# Fitting an antibody to a DUF6881 domain

A surface that mixes exposed hydrophobic side chains with acidic ones poses a chemical problem: a binder must cover the greasy patches without stripping water from charges it cannot compensate. Our target, a DUF6881 domain-containing protein from Bacillota, offers such a surface, built from helix, strand and loop.

Target sequence: MKEYIKLFWNHKLDKEPKVILYEVDVDNERLVSRAIDVYFDRSTNNVENFYAEVLEIAPIPKVEELNKGIWGTEIRACLIDKEEFDKTWINLIYDGTMM

Starting antibody Fv: VH: QVQLVQSGAEVKKPGASVKVSCETSGYTFDNGGVSWVRQAPGHGLEWMGWIRPLKGHANYAQKLQGRVTMTTDTSTSTAYMELRSLRSDDTAVYYCARRDSKSRRKEYWGQGTLVTVSS VL: DIQMTQSPSSVSASVGDRVTITCRASQGIYKNLAWFQHKPGKAPKLLIYAASKLQSGVPSRFSGSGSGTDFTLTISSLQPEDFATYYCQQFFLRTLTFGQGTRLEIK

Structure prediction before any mutation:
Amino acid sequence: MKEYIKLFWNHKLDKEPKVILYEVDVDNERLVSRAIDVYFDRSTNNVENFYAEVLEIAPIPKVEELNKGIWGTEIRACLIDKEEFDKTWINLIYDGTMM
Amino acid sequence: QVQLVQSGAEVKKPGASVKVSCETSGYTFDNGGVSWVRQAPGHGLEWMGWIRPLKGHANYAQKLQGRVTMTTDTSTSTAYMELRSLRSDDTAVYYCARRDSKSRRKEYWGQGTLVTVSS
Amino acid sequence: DIQMTQSPSSVSASVGDRVTITCRASQGIYKNLAWFQHKPGKAPKLLIYAASKLQSGVPSRFSGSGSGTDFTLTISSLQPEDFATYYCQQFFLRTLTFGQGTRLEIK
């Protein structure tokens, strides 16, 4: 079962993503299967095998936990559907909210 | 089967630059990032940054921001780390590292590259 | 950057001892913490990921606990091959930091 999360990251670092879209494998410890990094200019970076790019494997919390600040108050999140994720994956540019 | 092979040891003078290479084999280069870590003599591991090959997006440790550049060449499956304005306390063994996308539980490290900065 | 502080800086112990090493993050990092073992002349070896999950091939005498800012690595019965330097590492929102290390020495 997959869950799709849009994460809004409030920061001022111009080389870090502003929005992150996660495809979460709920049946596999909530580990990320795909991710889309969205930058301030709305360009995107598609990431398959998310954990191959990092030295650490960690599960993605549920949206309600994220909104309660488990990753800090600079983070907000909402659920999205697979269609929105796949559209962004294909288009290489993000047309959603940036908050 | 995955191998990370780094360039050889280097001796540099203060103020110079060094560029260390890390060639990946047995793994799809474009899908994973490369981290760079160093260890000075008598010190612990220090993360320097990482780079995603496809878009060239890099994230650097704040202490090194402005002195370090990480790049990739996808045609040769090679990542590069360049450290500029070298100081004697940049003497260290420099490592590249990646995780195996198939297992998610294996990590791969290069053999290390000794960079010595001396007058 | 998130600072990771390990305690103690070194510990002297005997085979069979229980050893506890702690790691504190300068801000909350949830479960985004790993423990590594590093021996001279070898690449670091991953022991624990996601704060508490044992890496494949790592003996069950190693365990990790914690969430948020405070984390612990425990070796329940020290073996001769466990004398090494141990590092915690965080990876939280595209940042990565090691602790300064804890050297575990034979008594």
């Amino acid at each position: 079962m997959k869950e799709y999360i849009k994460l809004f990251w409030n920061h001022k670092l111009d080389k870090e993503p502003k929005v992150i879209l996660y495809e979460v494998d709920v049946d596999n410890e909530r580990l990320v299967s795909r991710a889309i990094d969205v930058y301030f200019d709305r360009s995107t970076n598609n990431v398959e095998n998310f954990y191959a790019e990092v030295l650490e494997i960690a599960p993605i919390p549920k949206v309600e936990e994220l909104n309660k600040g488990i990753w800090g108050t600079e983070i907000r999140a909402c659920l999205i559907d697979k269609e929105e994720f796949d559209k962004t994956w294909i288009n290489l540019i993000y047309d959603g909210t940036m908050m | 089967q995955v191998q990370l092979v780094q360039s050889g040891a280097e001796v540099k003078k203060p103020g110079a630059s060094v560029k260390v290479s890390c060639e990946t084999s047995g793994y799809t280069f474009d899908n994973g990032g490369v981290s760079w870590v160093r260890q000075a003599p008598g010190h612990g591991l220090e993360w320097m940054g990482w780079i995603r090959p496809l878009k060239g997006h890099a994230n650097y440790a704040q202490k090194l921001q402005g002195r370090v550049t990480m790049t990739t060449d996808t045609s040769t499956s090679t990542a590069y780390m360049e450290l500029r304005s070298l100081r004697s306390d940049d003497t260290a063994v420099y490592y590249c590292a990646r995780r195996d996308s198939k297992s998610r539980r294996k990590e791969y490290w290069g053999q290390g590259t000794l960079v010595t900065v001396s007058s | 950057d998130i600072q990771m502080t390990q305690s103690p800086s070194s510990v002297s112990a005997s085979v069979g001892d229980r050893v506890t090493i702690t790691c504190r993050a300068s801000q909350g990092i949830y479960k985004n913490l790993a423990w590594f073992q590093h021996k001279p002349g070898k690449a670091p070896k991953l022991l624990i990921y996601a704060a508490s999950k044992l890496q494949s091939g790592v003996p069950s005498r190693f365990s990790g606990s914690g969430s948020g800012t405070d984390f612990t690595l425990t070796i329940s019965s020290l073996q001769p091959e466990d004398f090494a330097t141990y590092y915690c590492q965080q990876f939280f929102l595209r940042t990565l930091t090691f602790g300064q290390g804890t050297r575990l020495e034979i008594k």

Every structure and binding outcome here is a computational prediction, not a measurement. Numbering is sequential along each chain. Binder residues carry VH or VL, and all others belong to the target. Each design is made from, and compared with, the best one so far, called the parent.

## 1. VL R94->G

The predicted effect of VL R94->G on binding is a reduction. In the parent, this CDR-L3 arginine forms a salt bridge with target D37 and lies against F50. Glycine can do neither, and the mutant has no reliable pose. Losing the charge pair is a plausible cause, though glycine may also loosen the loop. The arginine stays.

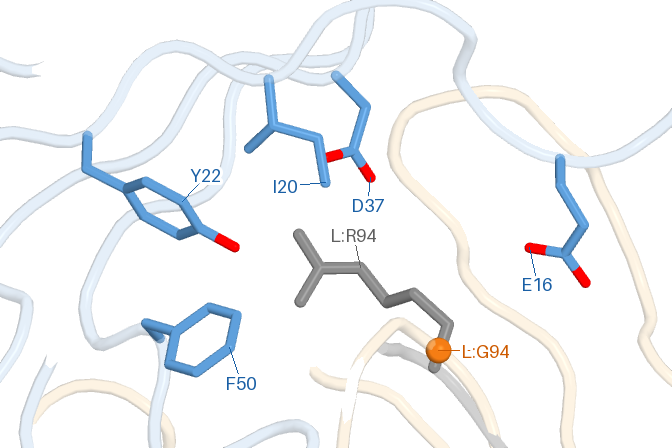
VL R94->G is overlaid on the parent's pose near target D37 and F50, with the old side chain gray, the new one orange and target residues blue. Throughout, dashed lines are the polar contacts of just the one model drawn; the description keeps to bonds found in a majority of the models.

## 2. VL N32->D

VL N32->D probably impairs binding. The CDR-L1 asparagine rests on target A58, whereas the aspartate variant cannot be placed with confidence. The two side chains are almost the same size, so charge is the likely problem: alanine offers a carboxylate no partner, and the surrounding site is acidic. The parent is unchanged.

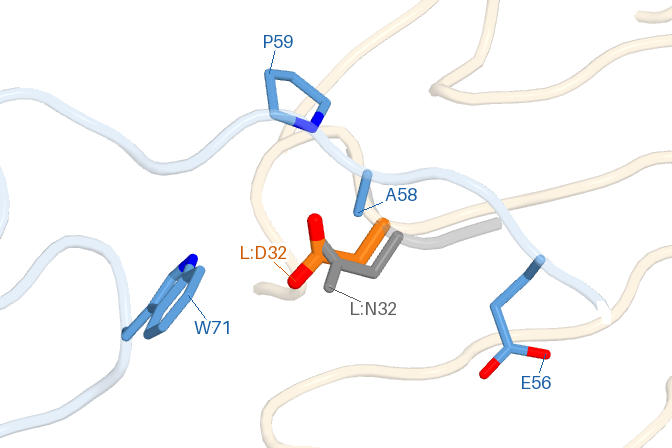
VL N32->D is shown with target E56, A58, P59 and W71.

## 3. VH G33->S, VL Y30->N, VL Y49->F

The modelled outcome of VH G33->S, VL Y30->N and VL Y49->F is a loss of target engagement. In the parent, VH G33 in CDR-H1 grazes target A52 and E53, framework VL Y49 leans on I57, and VL Y30 in CDR-L1 covers P59, P61, I70 and W71. The mutant yields no dependable pose. A small amide seems a poor substitute for a ring on that broad hydrophobic patch, but the three mutations cannot be separated. None is kept.

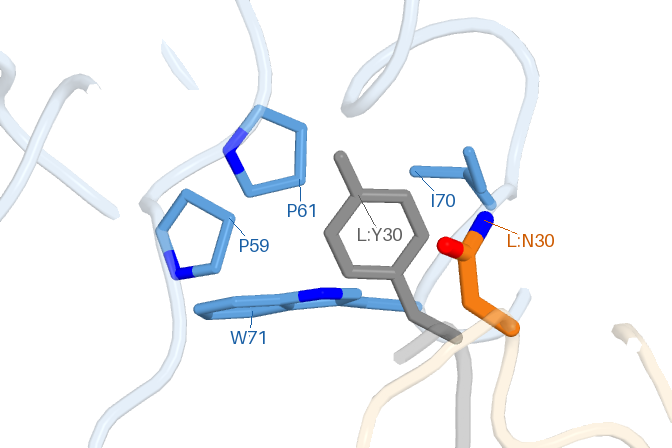
VL Y30->N is overlaid on the parent's pose beside target P59, P61, I70 and W71.

## 4. VL F92->L

Predicted affinity after VL F92->L stands far above that of the parent. This CDR-L3 position touches target W71 both before and after, and nearby VL R94 gains a contact with W9. Perhaps the smaller leucine preserves the hydrophobic contact while letting the loop settle more closely, although the contacts alone hardly explain so large a gain. This design becomes the parent.

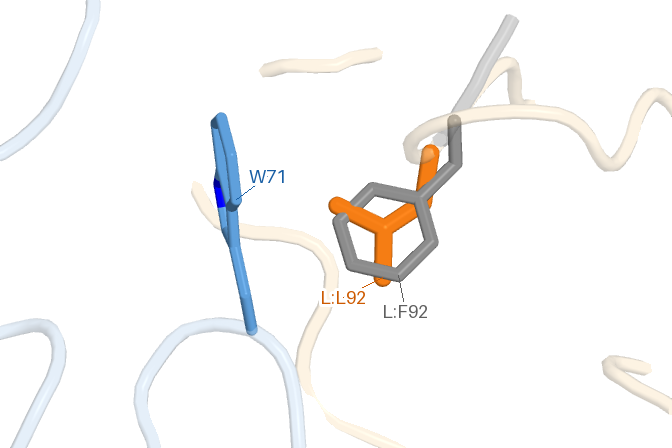
VL F92->L is shown beside target W71.

## 5. VH W50->F, VL I29->F, VL Y49->V

The computed effect of VH W50->F, VL I29->F and VL Y49->V is weaker binding. In CDR-H2, VH F50 meets target E53 more fully than the tryptophan does. In CDR-L1, VL F29 adds only a glancing touch on W71 to a faint one on I70. VL V49 gives up the tyrosine's contact with I57 and merely brushes E56, suggesting that valine is too short. Elsewhere, VH K55 leaves N45 and VL R94 leaves W9. Any of these losses could matter, and the set is dropped.

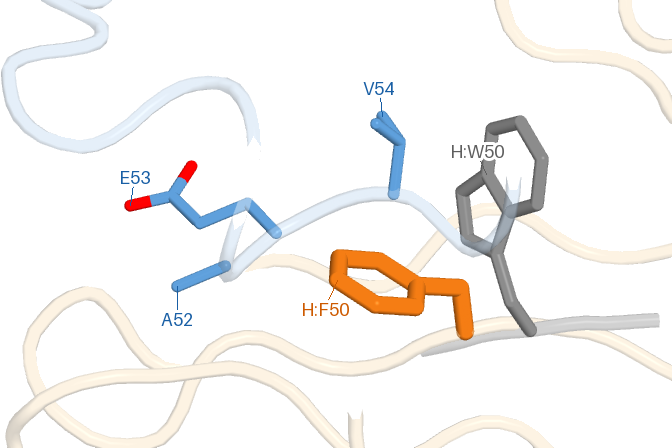
VH W50->F is shown with target A52, E53 and V54.

## 6. VH H57->T, VL G28->T, VL I29->V

Together, VH H57->T, VL G28->T and VL I29->V probably impair binding. VH position 57, in CDR-H2, trades a marginal contact with target Y39 for one with N45, and VL V29 loses the isoleucine's light touch on I70. VL T28 actually gains a hydrogen bond to the I70 backbone and packs against W71, where glycine only skims I70. The contacts do not explain the decline, a reminder that a new hydrogen bond guarantees nothing. The parent stays.

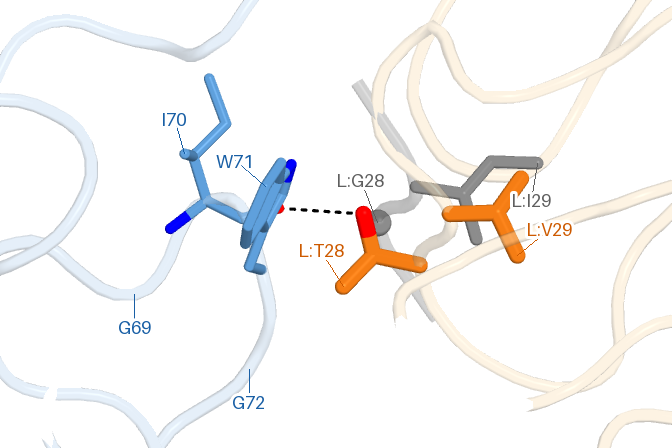
VL G28->T and VL I29->V are shown along target G69, I70, W71 and G72.

## 7. VH K55->L, VH R99->H, VL L93->I

For VH K55->L, VH R99->H and VL L93->I, the predicted outcome is poorer engagement. VH L55 in CDR-H2 still touches target N45 but lacks the lysine's hydrogen bond to the T44 backbone. In CDR-H3, VH H99 keeps contact with L55, gives up I57 and the hydrogen bond to the L55 backbone, and instead packs against A52 and bonds to it backbone to backbone. VL I93 retains the leucine's partners, W9, W71 and I75. The visible changes are in VH, but no single culprit is established. All three are discarded.

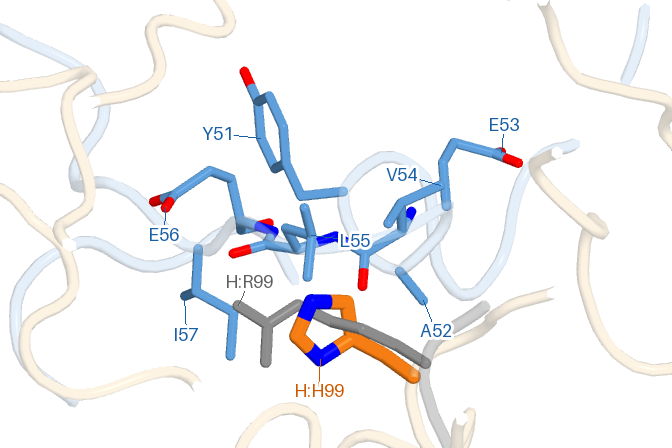
VH R99->H is shown against the target stretch from Y51 to I57.

## 8. VH G33->P, VL G28->L, VL Y49->L

Expected affinity after VH G33->P, VL G28->L and VL Y49->L falls far below the parent's. In the parent, VH G33 makes a backbone hydrogen bond with the backbone of target A52, VL G28 skims I70, and VL Y49 covers I57. No trustworthy pose emerges for the mutant. Proline lacks a backbone NH and restricts the chain, so it may disrupt the A52 pairing, though either leucine could contribute. Nothing carries forward.

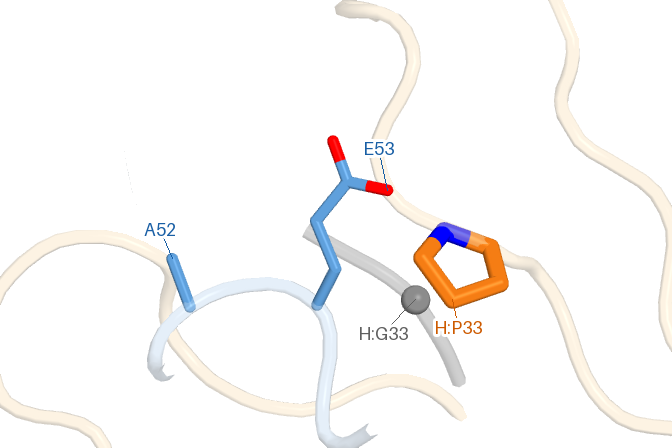
VH G33->P is shown with target A52 and E53.

## 9. VH L54->I, VH R99->P, VL G28->V

The predicted effect of VH L54->I, VH R99->P and VL G28->V on binding is a large reduction. In the parent, VH L54 in CDR-H2 has no stable partner and VL G28 scarcely reaches target I70, while VH R99 contacts L55 and I57 and bonds to the L55 backbone. The mutant's placement is uncertain, so we cannot see which change matters. Every replacement of VL G28 so far belongs to a weaker design, but always in company. The parent is retained.

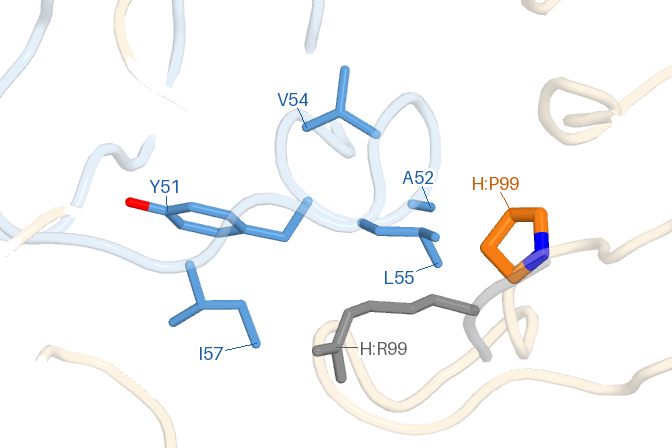
VH R99->P is overlaid on the parent's pose near target Y51, A52, L55 and I57.

## 10. VH R104->S, VL Y49->F

VH R104->S with VL Y49->F probably makes little difference to binding. Serine loses the CDR-H3 arginine's contact with target Y51, and VH K55 slips off N45. VL F49 sits on I57 just as tyrosine does. Unless the effects cancel, neither the arginine nor the tyrosine hydroxyl is essential, which also makes VL Y49->F a less likely culprit in design 3. Neither mutation is adopted.

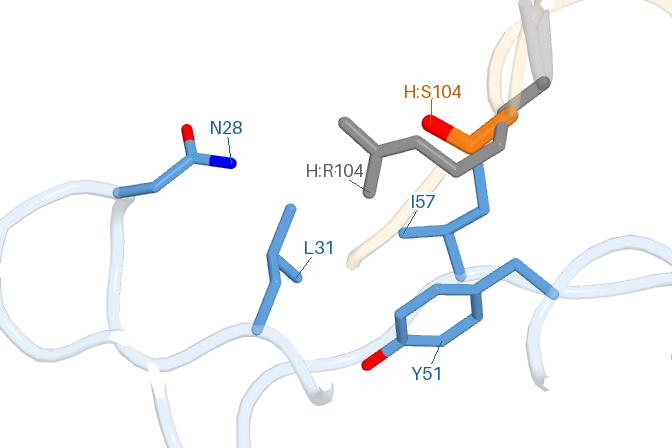
VH R104->S is shown with target N28, L31, Y51 and I57.

## 11. VH G33->A, VL F91->Y, VL L96->M

The modelled outcome of VH G33->A, VL F91->Y and VL L96->M is improved engagement. VH A33 preserves the backbone pairing with target A52 and adds packing on E53 and L55. In CDR-L3, VL M96 also reaches L55, whereas leucine has no consistent partner. VL Y91 keeps E56 and I57, loses A58, and gains a hydrogen bond to the I57 backbone. Elsewhere, VH N31 packs against and bonds to E53, and VH N59 meets E16. Enclosing L55 from both chains plausibly helps, but the credit is shared. All three enter the new parent.

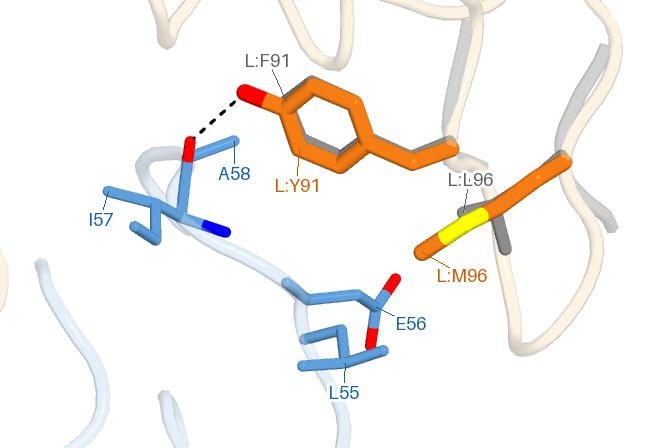
VL F91->Y and VL L96->M are shown with target L55, E56, I57 and A58.

## 12. VH S101->P, VH R104->P

Predicted affinity after VH S101->P and VH R104->P stands above that of the parent. VH position 101 keeps its backbone hydrogen bond to target N49, and VH position 104 stays on Y51 while releasing I57. With no contact gained, one possible explanation is that the prolines hold CDR-H3 near its bound shape. Unlike the serine in design 10, proline also preserves the Y51 contact. Both are carried forward.

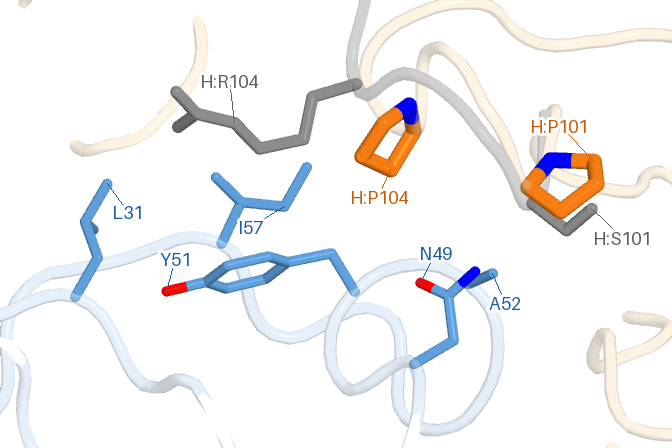
VH S101->P and VH R104->P are shown near target N49, Y51, A52 and I57.

## 13. VL L92->E

The computed effect of VL L92->E on binding is a large reduction. Leucine rests against target W71, while the glutamate variant has no convincing pose. Phenylalanine and leucine both provide a nonpolar face here, whereas a carboxylate would likely shed water without compensation and may be repelled by E56. Leucine stays.

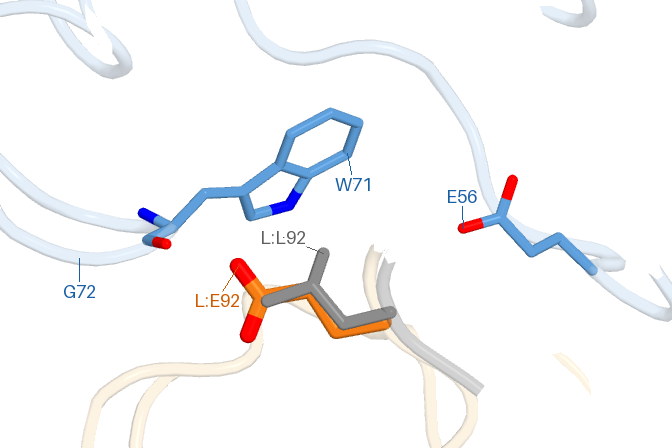
VL L92->E is shown with target E56, W71 and G72.

## 14. VH W50->Y, VH R99->P, VH R105->D

VH W50->Y, VH R99->P and VH R105->D probably improve binding. VH Y50 packs against target L55, where tryptophan only grazes E53. VH P99 keeps L55 and exchanges I57 for A52. VH D105, at the fringe of the CDR-H3 contact, brushes I57, as the arginine does along with L31. VL L93 loses a backbone hydrogen bond to E56, but the extra cover on L55 may outweigh that.

VH R99->P also appears in the much weaker design 9, so its companions or the changed parent evidently matter. This design becomes the parent.

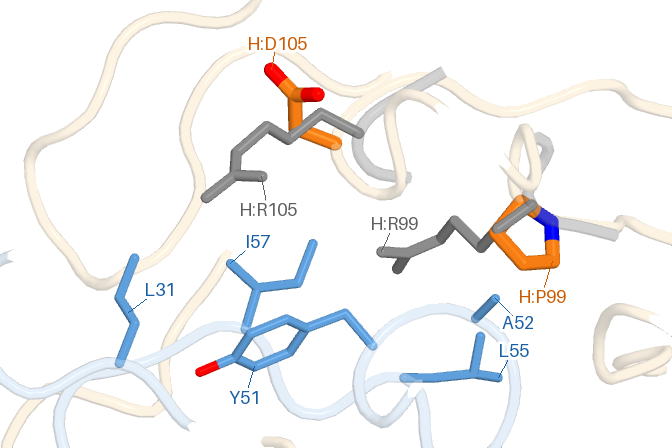
VH R99->P and VH R105->D are shown with target L31, A52, L55 and I57.

## 15. VH R52->I, VL Y30->W, VL Y91->S

The predicted outcome of VH R52->I, VL Y30->W and VL Y91->S is a large loss of engagement. VH I52 in CDR-H2 still touches target E53 but cannot form the arginine's salt bridge with D37. VL W30 keeps P61 and I70 while shifting from P59 to W71. VL S91 only skims E56, giving up both the packing and the hydrogen bond at I57. VH P101 also loses its bond to N49. New contacts from VH D105 to I57 and VL L93 to I75 apparently cannot compensate, and the set is rejected.

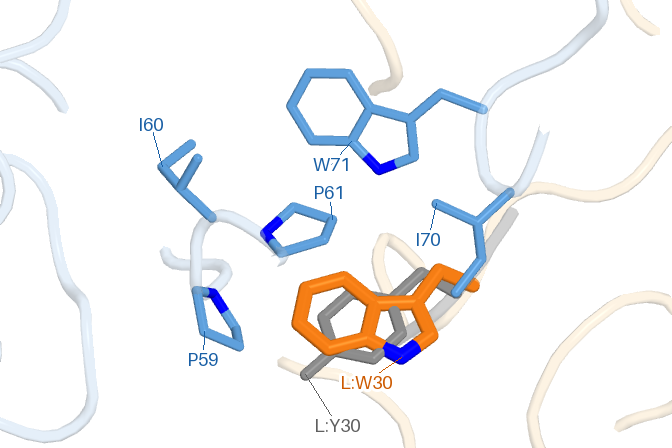
VL Y30->W is shown against target P59, P61, I70 and W71.

## The resulting binder

Design 14 is the best overall, with a confidently modelled interface and predicted binding far better than the start. It carries VH G33->A, W50->Y, R99->P, S101->P, R104->P and R105->D, together with VL F91->Y, F92->L and L96->M.

Its sequence: VH: QVQLVQSGAEVKKPGASVKVSCETSGYTFDNGAVSWVRQAPGHGLEWMGYIRPLKGHANYAQKLQGRVTMTTDTSTSTAYMELRSLRSDDTAVYYCARPDPKSPDKEYWGQGTLVTVSS VL: DIQMTQSPSSVSASVGDRVTITCRASQGIYKNLAWFQHKPGKAPKLLIYAASKLQSGVPSRFSGSGSGTDFTLTISSLQPEDFATYYCQQYLLRTMTFGQGTRLEIK

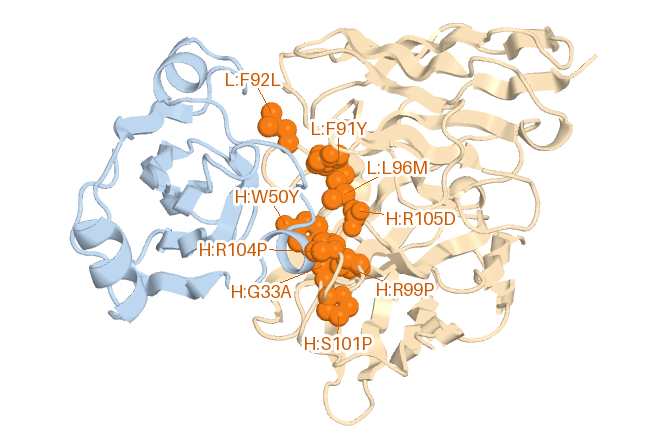
The final complex has the target in pale blue, the binder in pale orange, and side chains that differ from the start as orange spheres.

## What the target wants

The predictions favor close hydrophobic cover with well-placed positive charge. Target L55 is enclosed by VH A33, Y50 and P99 and VL M96. I57 takes aromatic rings at VL 49 and 91, with VL Y91 also bonding to its backbone. W71 suits leucine at VL 92, supported by VL L93, while VL Y30 covers P59, P61 and I70. Prolines at VH 101 and 104 are favored as a pair, beside N49 and Y51.

Among the acids, D37 pairs with VH R52 and VL R94, the latter also reaching E16 and E56, and E29 pairs with VL K53.

The clearest warnings, from single mutations, are against acids at VL 32 or 92 and glycine at VL 94. More tentatively, the predictions favor keeping VH R52, glycine at VL 28, a small residue at VH 33 that preserves backbone pairing with A52, and the rings at VL 30, 49 and 91.